# How a minibinder sits on RlpA, mutation by mutation

The starting design is a 67-residue, three-helix minibinder that lays its second helix and the following loop across the bacterial protein RlpA, a probable endolytic peptidoglycan transglycosylase. Its other helices touch the edges of the site.

Target sequence: MLQRPSDIAAPIETPAQPTTKNTPATPAKLPQTGQASWYGAQHQGKQTASGTIYDQAGLTAAHPSLPFGSRVKVTNLANGKSVEVEITDRGPFAENRIIDLSQAAAKALDMIDSGTATVRLELPSGQ

Starting binder: QTALERFLKKVKKMGLSPEEKLEYYKQSLFYLINNIGFYMPAYTEKDYEHMEELAIELKEYIELLEQ

Computed backbone of the complex, before any changes:
Amino acid sequence: MLQRPSDIAAPIETPAQPTTKNTPATPAKLPQTGQASWYGAQHQGKQTASGTIYDQAGLTAAHPSLPFGSRVKVTNLANGKSVEVEITDRGPFAENRIIDLSQAAAKALDMIDSGTATVRLELPSGQ
Amino acid sequence: QTALERFLKKVKKMGLSPEEKLEYYKQSLFYLINNIGFYMPAYTEKDYEHMEELAIELKEYIELLEQ
């Protein structure tokens, strides 16, 4: 079944936009391997935790602890395809997920149909 | 253990100051609120239930810290 949108609407308010300051004192250790997922189309136009507006055509991602603005190379381990994304959002906070990708990033990794992929996250070359 | 307790255990390992932790909690809550109820193709009902539980508890925790 699809999402259950009506069950959670009433008790939760959208908070005021947090500041855009980068928060972690200790960045996440890279390389990191784990499951990636991607944002659905309904997220288009919503504000991210960094204050940017999510654009499904942009190469962006959510990561739980990397500083906003970080550049990360994401490699789909099933097919060897890679894409570089900018971290603009917090999360994911679901179990067994390390990154949520924009639709464009997921398309570049050929993972739209599967919904998930096992990926490796690395600093781009020269970092 | 509650969803909040597991979340806070992970944040403790990040080495943040109290002020930095509060900002991180708010950023995390913002992500959670924006993604609950919106389709993410690989997310299951259990994933959304976990996110909703965490969002409710984290919101209350932030309010307590800001009293």

At the center, binder Y31 lies along target R90 through F93 and hydrogen-bonds to target D100, while binder F7, S28, L32 and L54 gather around target F93. The structures and every gain or loss in binding are computed, with no measurement to confirm them. Each trial mutates the parent sequence, meaning the best design so far, and is compared with it.

## Helix 2 and the following loop

Trial 1 changes F to K at position 30 and Y to P at position 39, and the modelled interaction gets stronger. On helix 2, lysine keeps the ring's contacts with target Q47, T48 and A49 but leaves Q17 and P18. In the loop, proline, which lacks a backbone NH, loses the hydrogen bond with target G40, although binder P41 now touches that residue. A stiffer loop may help, but neither mutation is tested alone. Both carry forward.

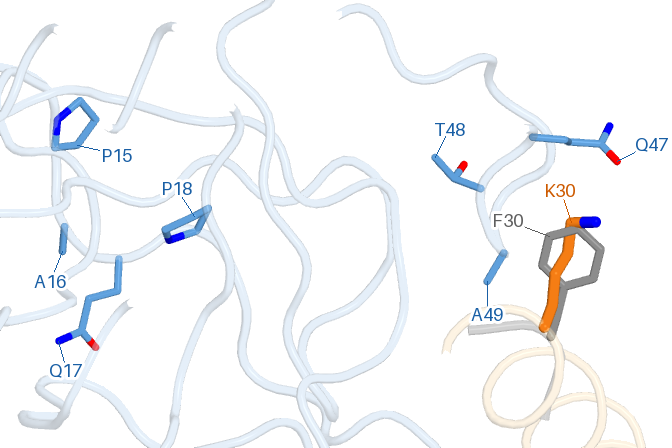
F to K at position 30, old side chain gray and new orange, with target residues including Q47, T48 and A49 in blue. Only one of the repeated predictions is pictured each time, with dashes for its possible hydrogen bonds; the description keeps to bonds found in a majority of the models.

Trial 2, F to L at position 38 with M to H at position 40, makes the modelled interaction much weaker. In the parent's loop, F38 rests against target Q42, H43 and K46, and M40 grazes target H43 and D100. The variant cannot be placed reliably, so there are no new contacts to interpret.

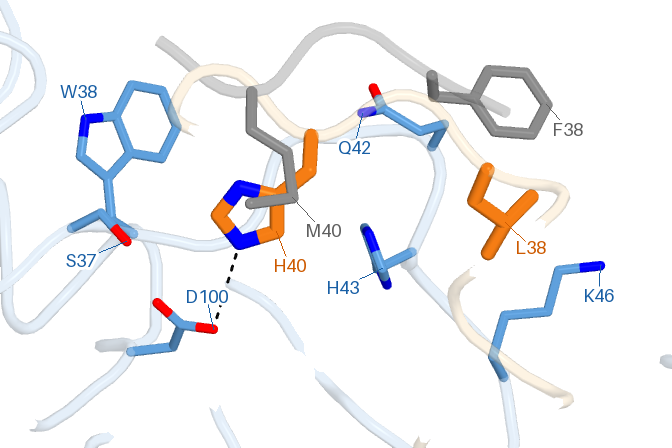
F to L at position 38 and M to H at position 40, near target Q42, H43, K46 and D100.

With S to K at position 28 and K to A at position 30, trial 3 gives a much weaker modelled interaction. Its binding arrangement is uncertain. A long, charged lysine may fit poorly where serine meets target F93, and alanine has less reach toward target Q47 through A49.

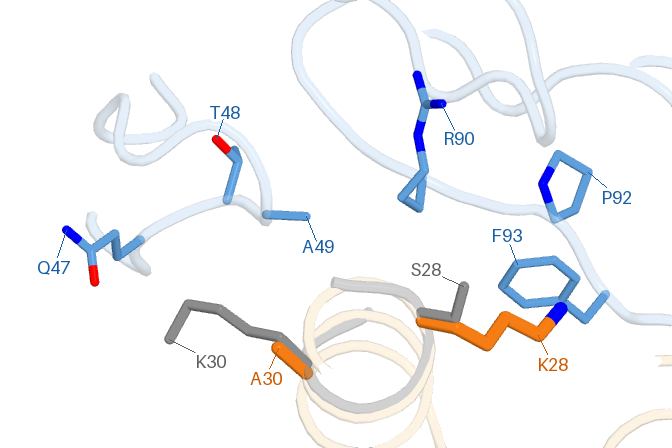
S to K at position 28 and K to A at position 30, overlaid on the earlier pose beside target Q47, A49 and F93.

Trial 4 makes K to I at position 21 and A to G at position 42, strengthening the modelled interaction. Position 21, on helix 2, has no consistent contact before or after. Glycine keeps the loop's backbone hydrogen bond to target R97 and gives up contact with target G115. The binder shifts, its P41 taking over that contact and bonding to target S37, while its N35 bonds to target H43. Removing the methyl group may let the loop settle better. Both mutations join the parent sequence.

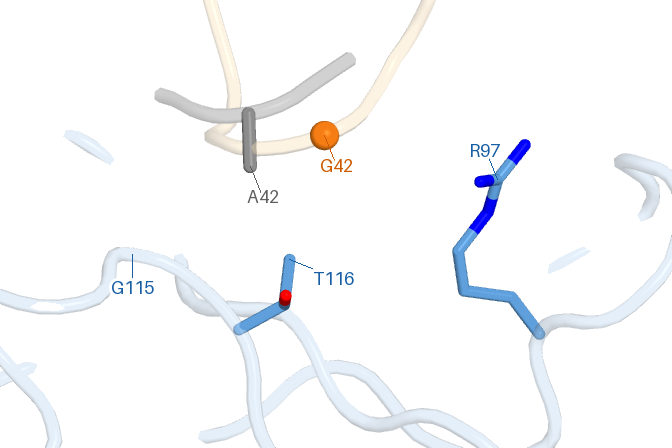
A to G at position 42, with target R97, G115 and T116.

In trial 5, K to F at position 30 and F to M at position 38 weaken the modelled interaction. The restored ring adds target P18 and T48, and methionine keeps the partners of F38. However, the binder moves, separating its Q27 from target A49 and its Y31 from target A62. Those central losses may outweigh the added contact.

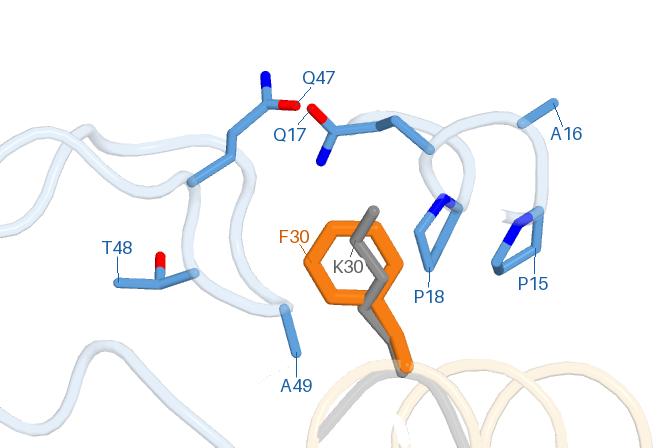
K to F at position 30 near target P18 and Q47 through A49, with the parent overlaid on the new pose.

## The center of the site and its flanks

Trial 6 pairs Q to M at position 27 with L to F at position 54, and the modelled interaction gets much weaker. On helix 2, methionine stays against target A49 and F68 but loses R90, whose charged group may prefer glutamine's polar amide. On helix 3, the new ring meets target F93 more fully than leucine does, so closer contact is no guarantee of a gain.

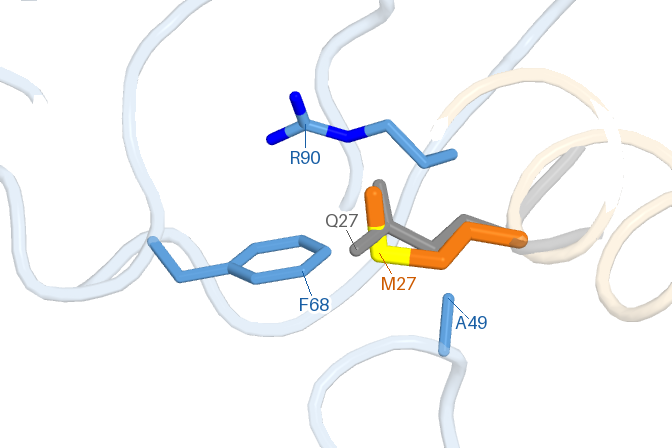
Q to M at position 27, among target A49, F68 and R90.

For trial 7, K to Y at position 13 and K to E at position 30, the modelled interaction is weaker. Helix 1 loses the backbone hydrogen bond from position 13 to target T26. Glutamate, shorter than lysine and opposite in charge, keeps target A49 but loses Q47. Either loss could matter.

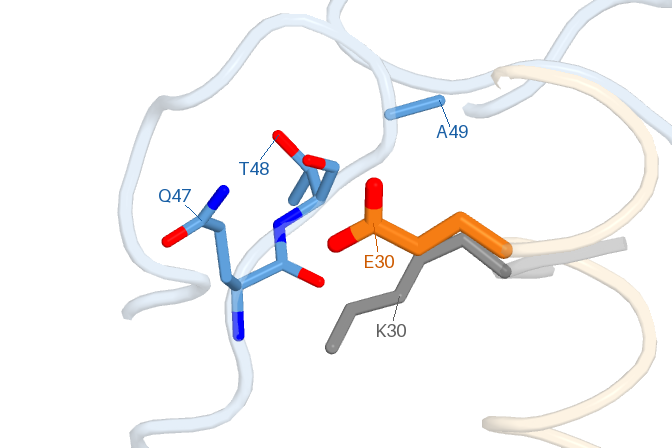
K to E at position 30, beside target Q47, T48 and A49.

Trial 8 brings F to I at position 7 and G to F at position 42, and the modelled interaction weakens sharply. Isoleucine still touches target F93, while F42 keeps the bond to target R97 and adds S114 and G115. Binder N34 loses some contact with target K46, but the contacts hardly explain so large a drop. Lost aromatic packing or loop flexibility is possible.

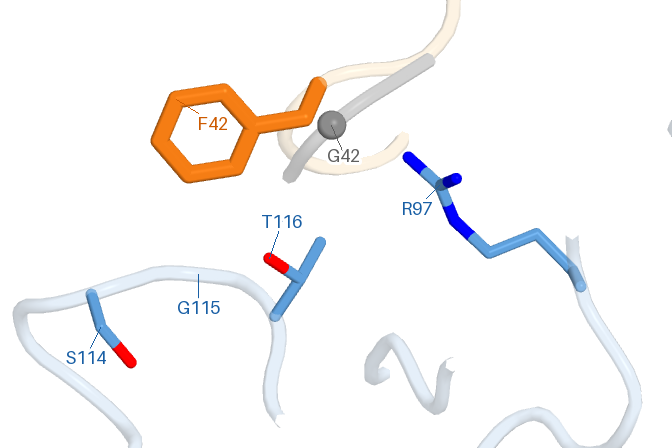
G to F at position 42, with target R97 and S114 through T116.

Changing L to F at position 16 and Y to I at position 24 in trial 9 leaves the modelled interaction far weaker. Loop position 16 has no stable partner either way. On helix 2, isoleucine lacks tyrosine's hydroxyl and ring, loses the hydrogen bond to the target P64 backbone, and only brushes target R90. That makes it the likelier cause, though the whole binder also shifts.

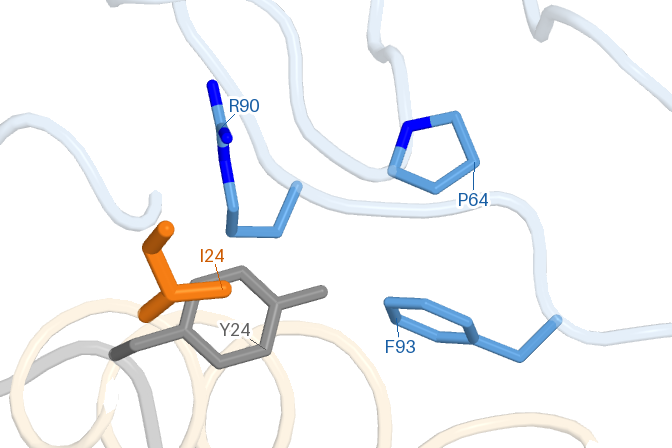
Y to I at position 24, near target P64, R90 and F93.

Trial 10 combines K to E at position 13 and S to T at position 28 for a weaker modelled interaction. Like tyrosine, glutamate at 13 loses the bond to target T26. Threonine remains against target F93, so any cost of its extra methyl group is not apparent in the contacts.

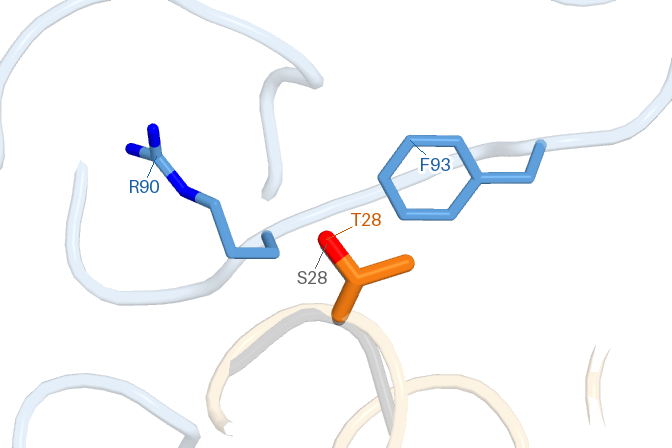
S to T at position 28, beside target R90 and F93.

## Helix 3 and the stretch leading into it

In trial 11, K to M at position 30 and D to Q at position 47 make the modelled interaction weaker. Methionine resembles lysine without the charged tip, and it retains target A49 but loses target Q47. On helix 3, the new glutamine stays against target A94 and adds a hydrogen bond to the target E95 backbone. The binder shifts and gains loop contacts too, without net benefit.

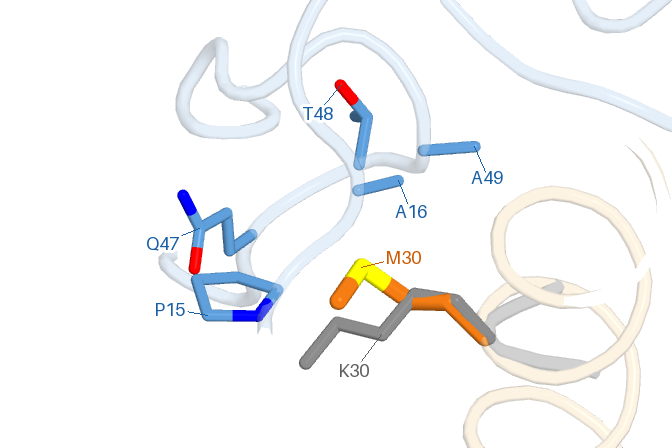
K to M at position 30 near target Q47 through A49, with the parent superimposed on the new pose.

Trial 12 introduces F to K at position 7 and D to E at position 47; the modelled interaction becomes much weaker. The longer glutamate forms a salt bridge with target R97 in a shifted pose, but position 7 lets go of target F93. Losing that aromatic contact plausibly costs more than the charge pair returns.

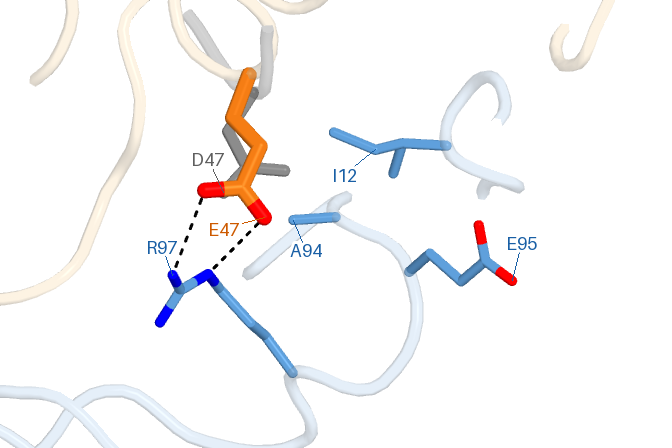
D to E at position 47 near target A94, E95 and R97, with the parent overlaid on the new pose.

After F to L at position 38 and Y to L at position 43 in trial 13, the modelled interaction is essentially unchanged. L38 keeps target Q42, H43 and K46. L43 retains target R97 but loses S37, A94 and the hydrogen bond to D100. As the binder moves, a bond to target R97 forms from its Y31 and breaks at its G42, so gains and losses may cancel. This tolerance suggests that the histidine, or the combination, is the trouble in trial 2. The parent sequence stays.

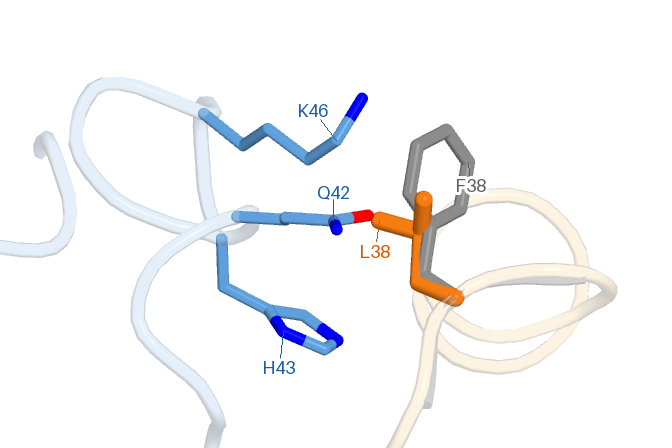
F to L at position 38 beside target Q42, H43 and K46, with the parent superimposed on the new pose.

Trial 14 takes K to L at position 30 and F to W at position 38, greatly weakening the modelled interaction. Leucine only skims target Q47 through A49, and tryptophan holds target Q42 but loses H43 and K46. The binder shifts, perhaps because the double ring is too bulky where phenylalanine, leucine and methionine all keep contact.

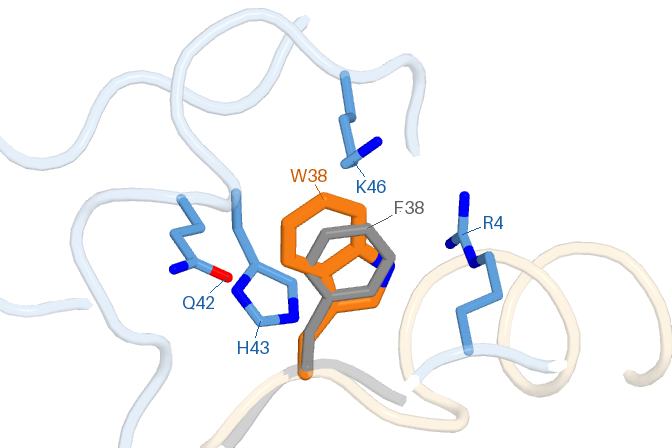
F to W at position 38 near target Q42, H43 and K46, with the parent overlaid on the new pose.

## Helix 1 and the target's prolines

With K to F at position 10 and S to Q at position 17, trial 15 yields a stronger modelled interaction. Lysine has no lasting partner, whereas phenylalanine lies against target P24, T26, P27 and P64. Aromatic faces pack well against proline rings, and binder M14 also reaches target P27 as the pose adjusts. Loop position 17 has no regular contact in either form, so F10 is the likelier contributor. Both mutations are kept.

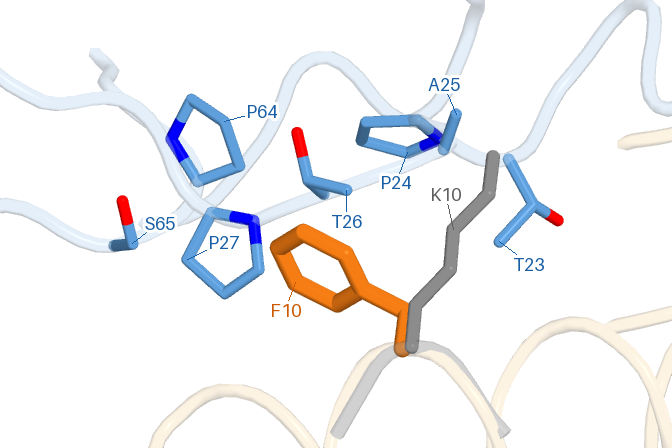
K to F at position 10 among target P24, T26, P27 and P64, with the parent superimposed on the new pose.

Trial 16 changes M to N at position 14 and M to I at position 40, and the modelled interaction gets far weaker. The short, polar asparagine leaves target P27 and scarcely reaches S65, and binder F10 loses P27 as well. In the loop, branched isoleucine trades target Y39 for glancing contact with target S37 and W38. Methionine's flexible reach may matter at either site.

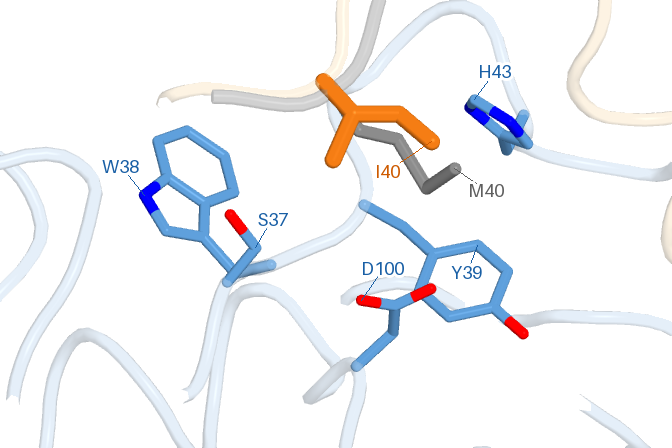
M to I at position 40, with target S37, W38 and Y39.

In trial 17, F to E at position 10 and S to A at position 28 produce a weaker modelled interaction. Glutamate loses the ring's hold on the target's proline patch, while alanine still touches target F93. This supports a role for F10 without isolating it.

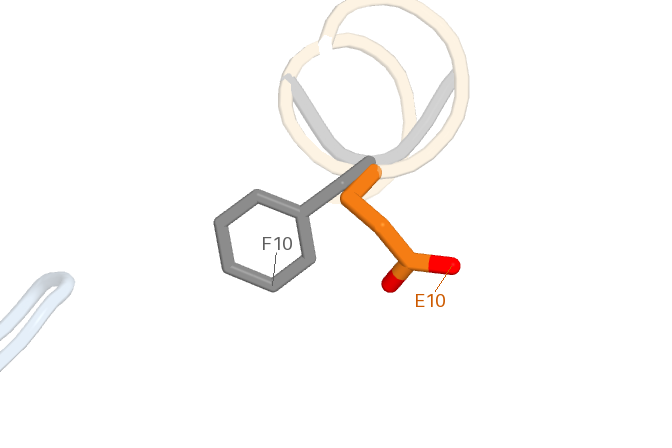
F to E at position 10, with the parent overlaid on the new pose and no target residue close enough to draw.

## What RlpA asks of a binder

The best design comes from trial 15 and also carries the mutations of trials 1 and 4. Its modelled interaction is much stronger than the starting design's, and its interface is predicted with confidence.

Final binder: QTALERFLKFVKKMGLQPEEILEYYKQSLKYLINNIGFPMPGYTEKDYEHMEELAIELKEYIELLEQ

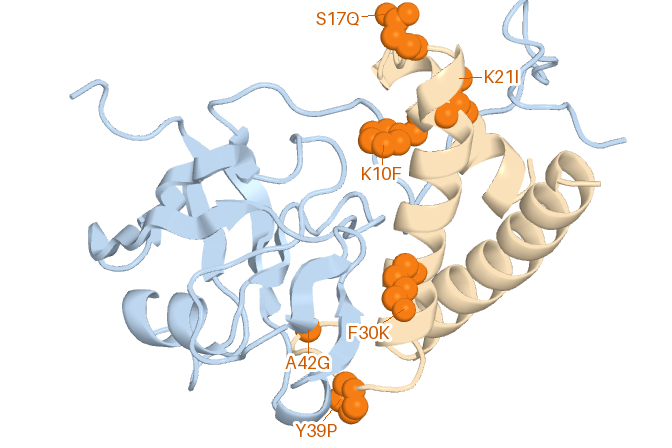
The final complex, target pale blue and binder pale orange, with side chains that differ from the start as orange spheres.

The predictions favor aromatic anchors on the binder's helices: F7 against target F93, F10 on the proline patch, and Y24 reaching target P64 and R90. Binder Y31 sits centrally and bonds to target D100, though it is never varied. Around these, they favor a small residue at 28, polar glutamine at 27, and lysine at 13 and 30. Methionine seems to suit 14 and 40, and the loop fares best with phenylalanine or perhaps leucine at 38, proline at 39 and glycine at 42.

The predictions disfavor charge at 7 or 10, isoleucine at 24, tryptophan at 38, bulk at 42, and hydrophobic or acidic replacements at 30. Because the mutations come in pairs, these preferences are inferences. The broader predicted pattern is that an added contact or salt bridge seldom pays when an existing anchor is lost alongside it.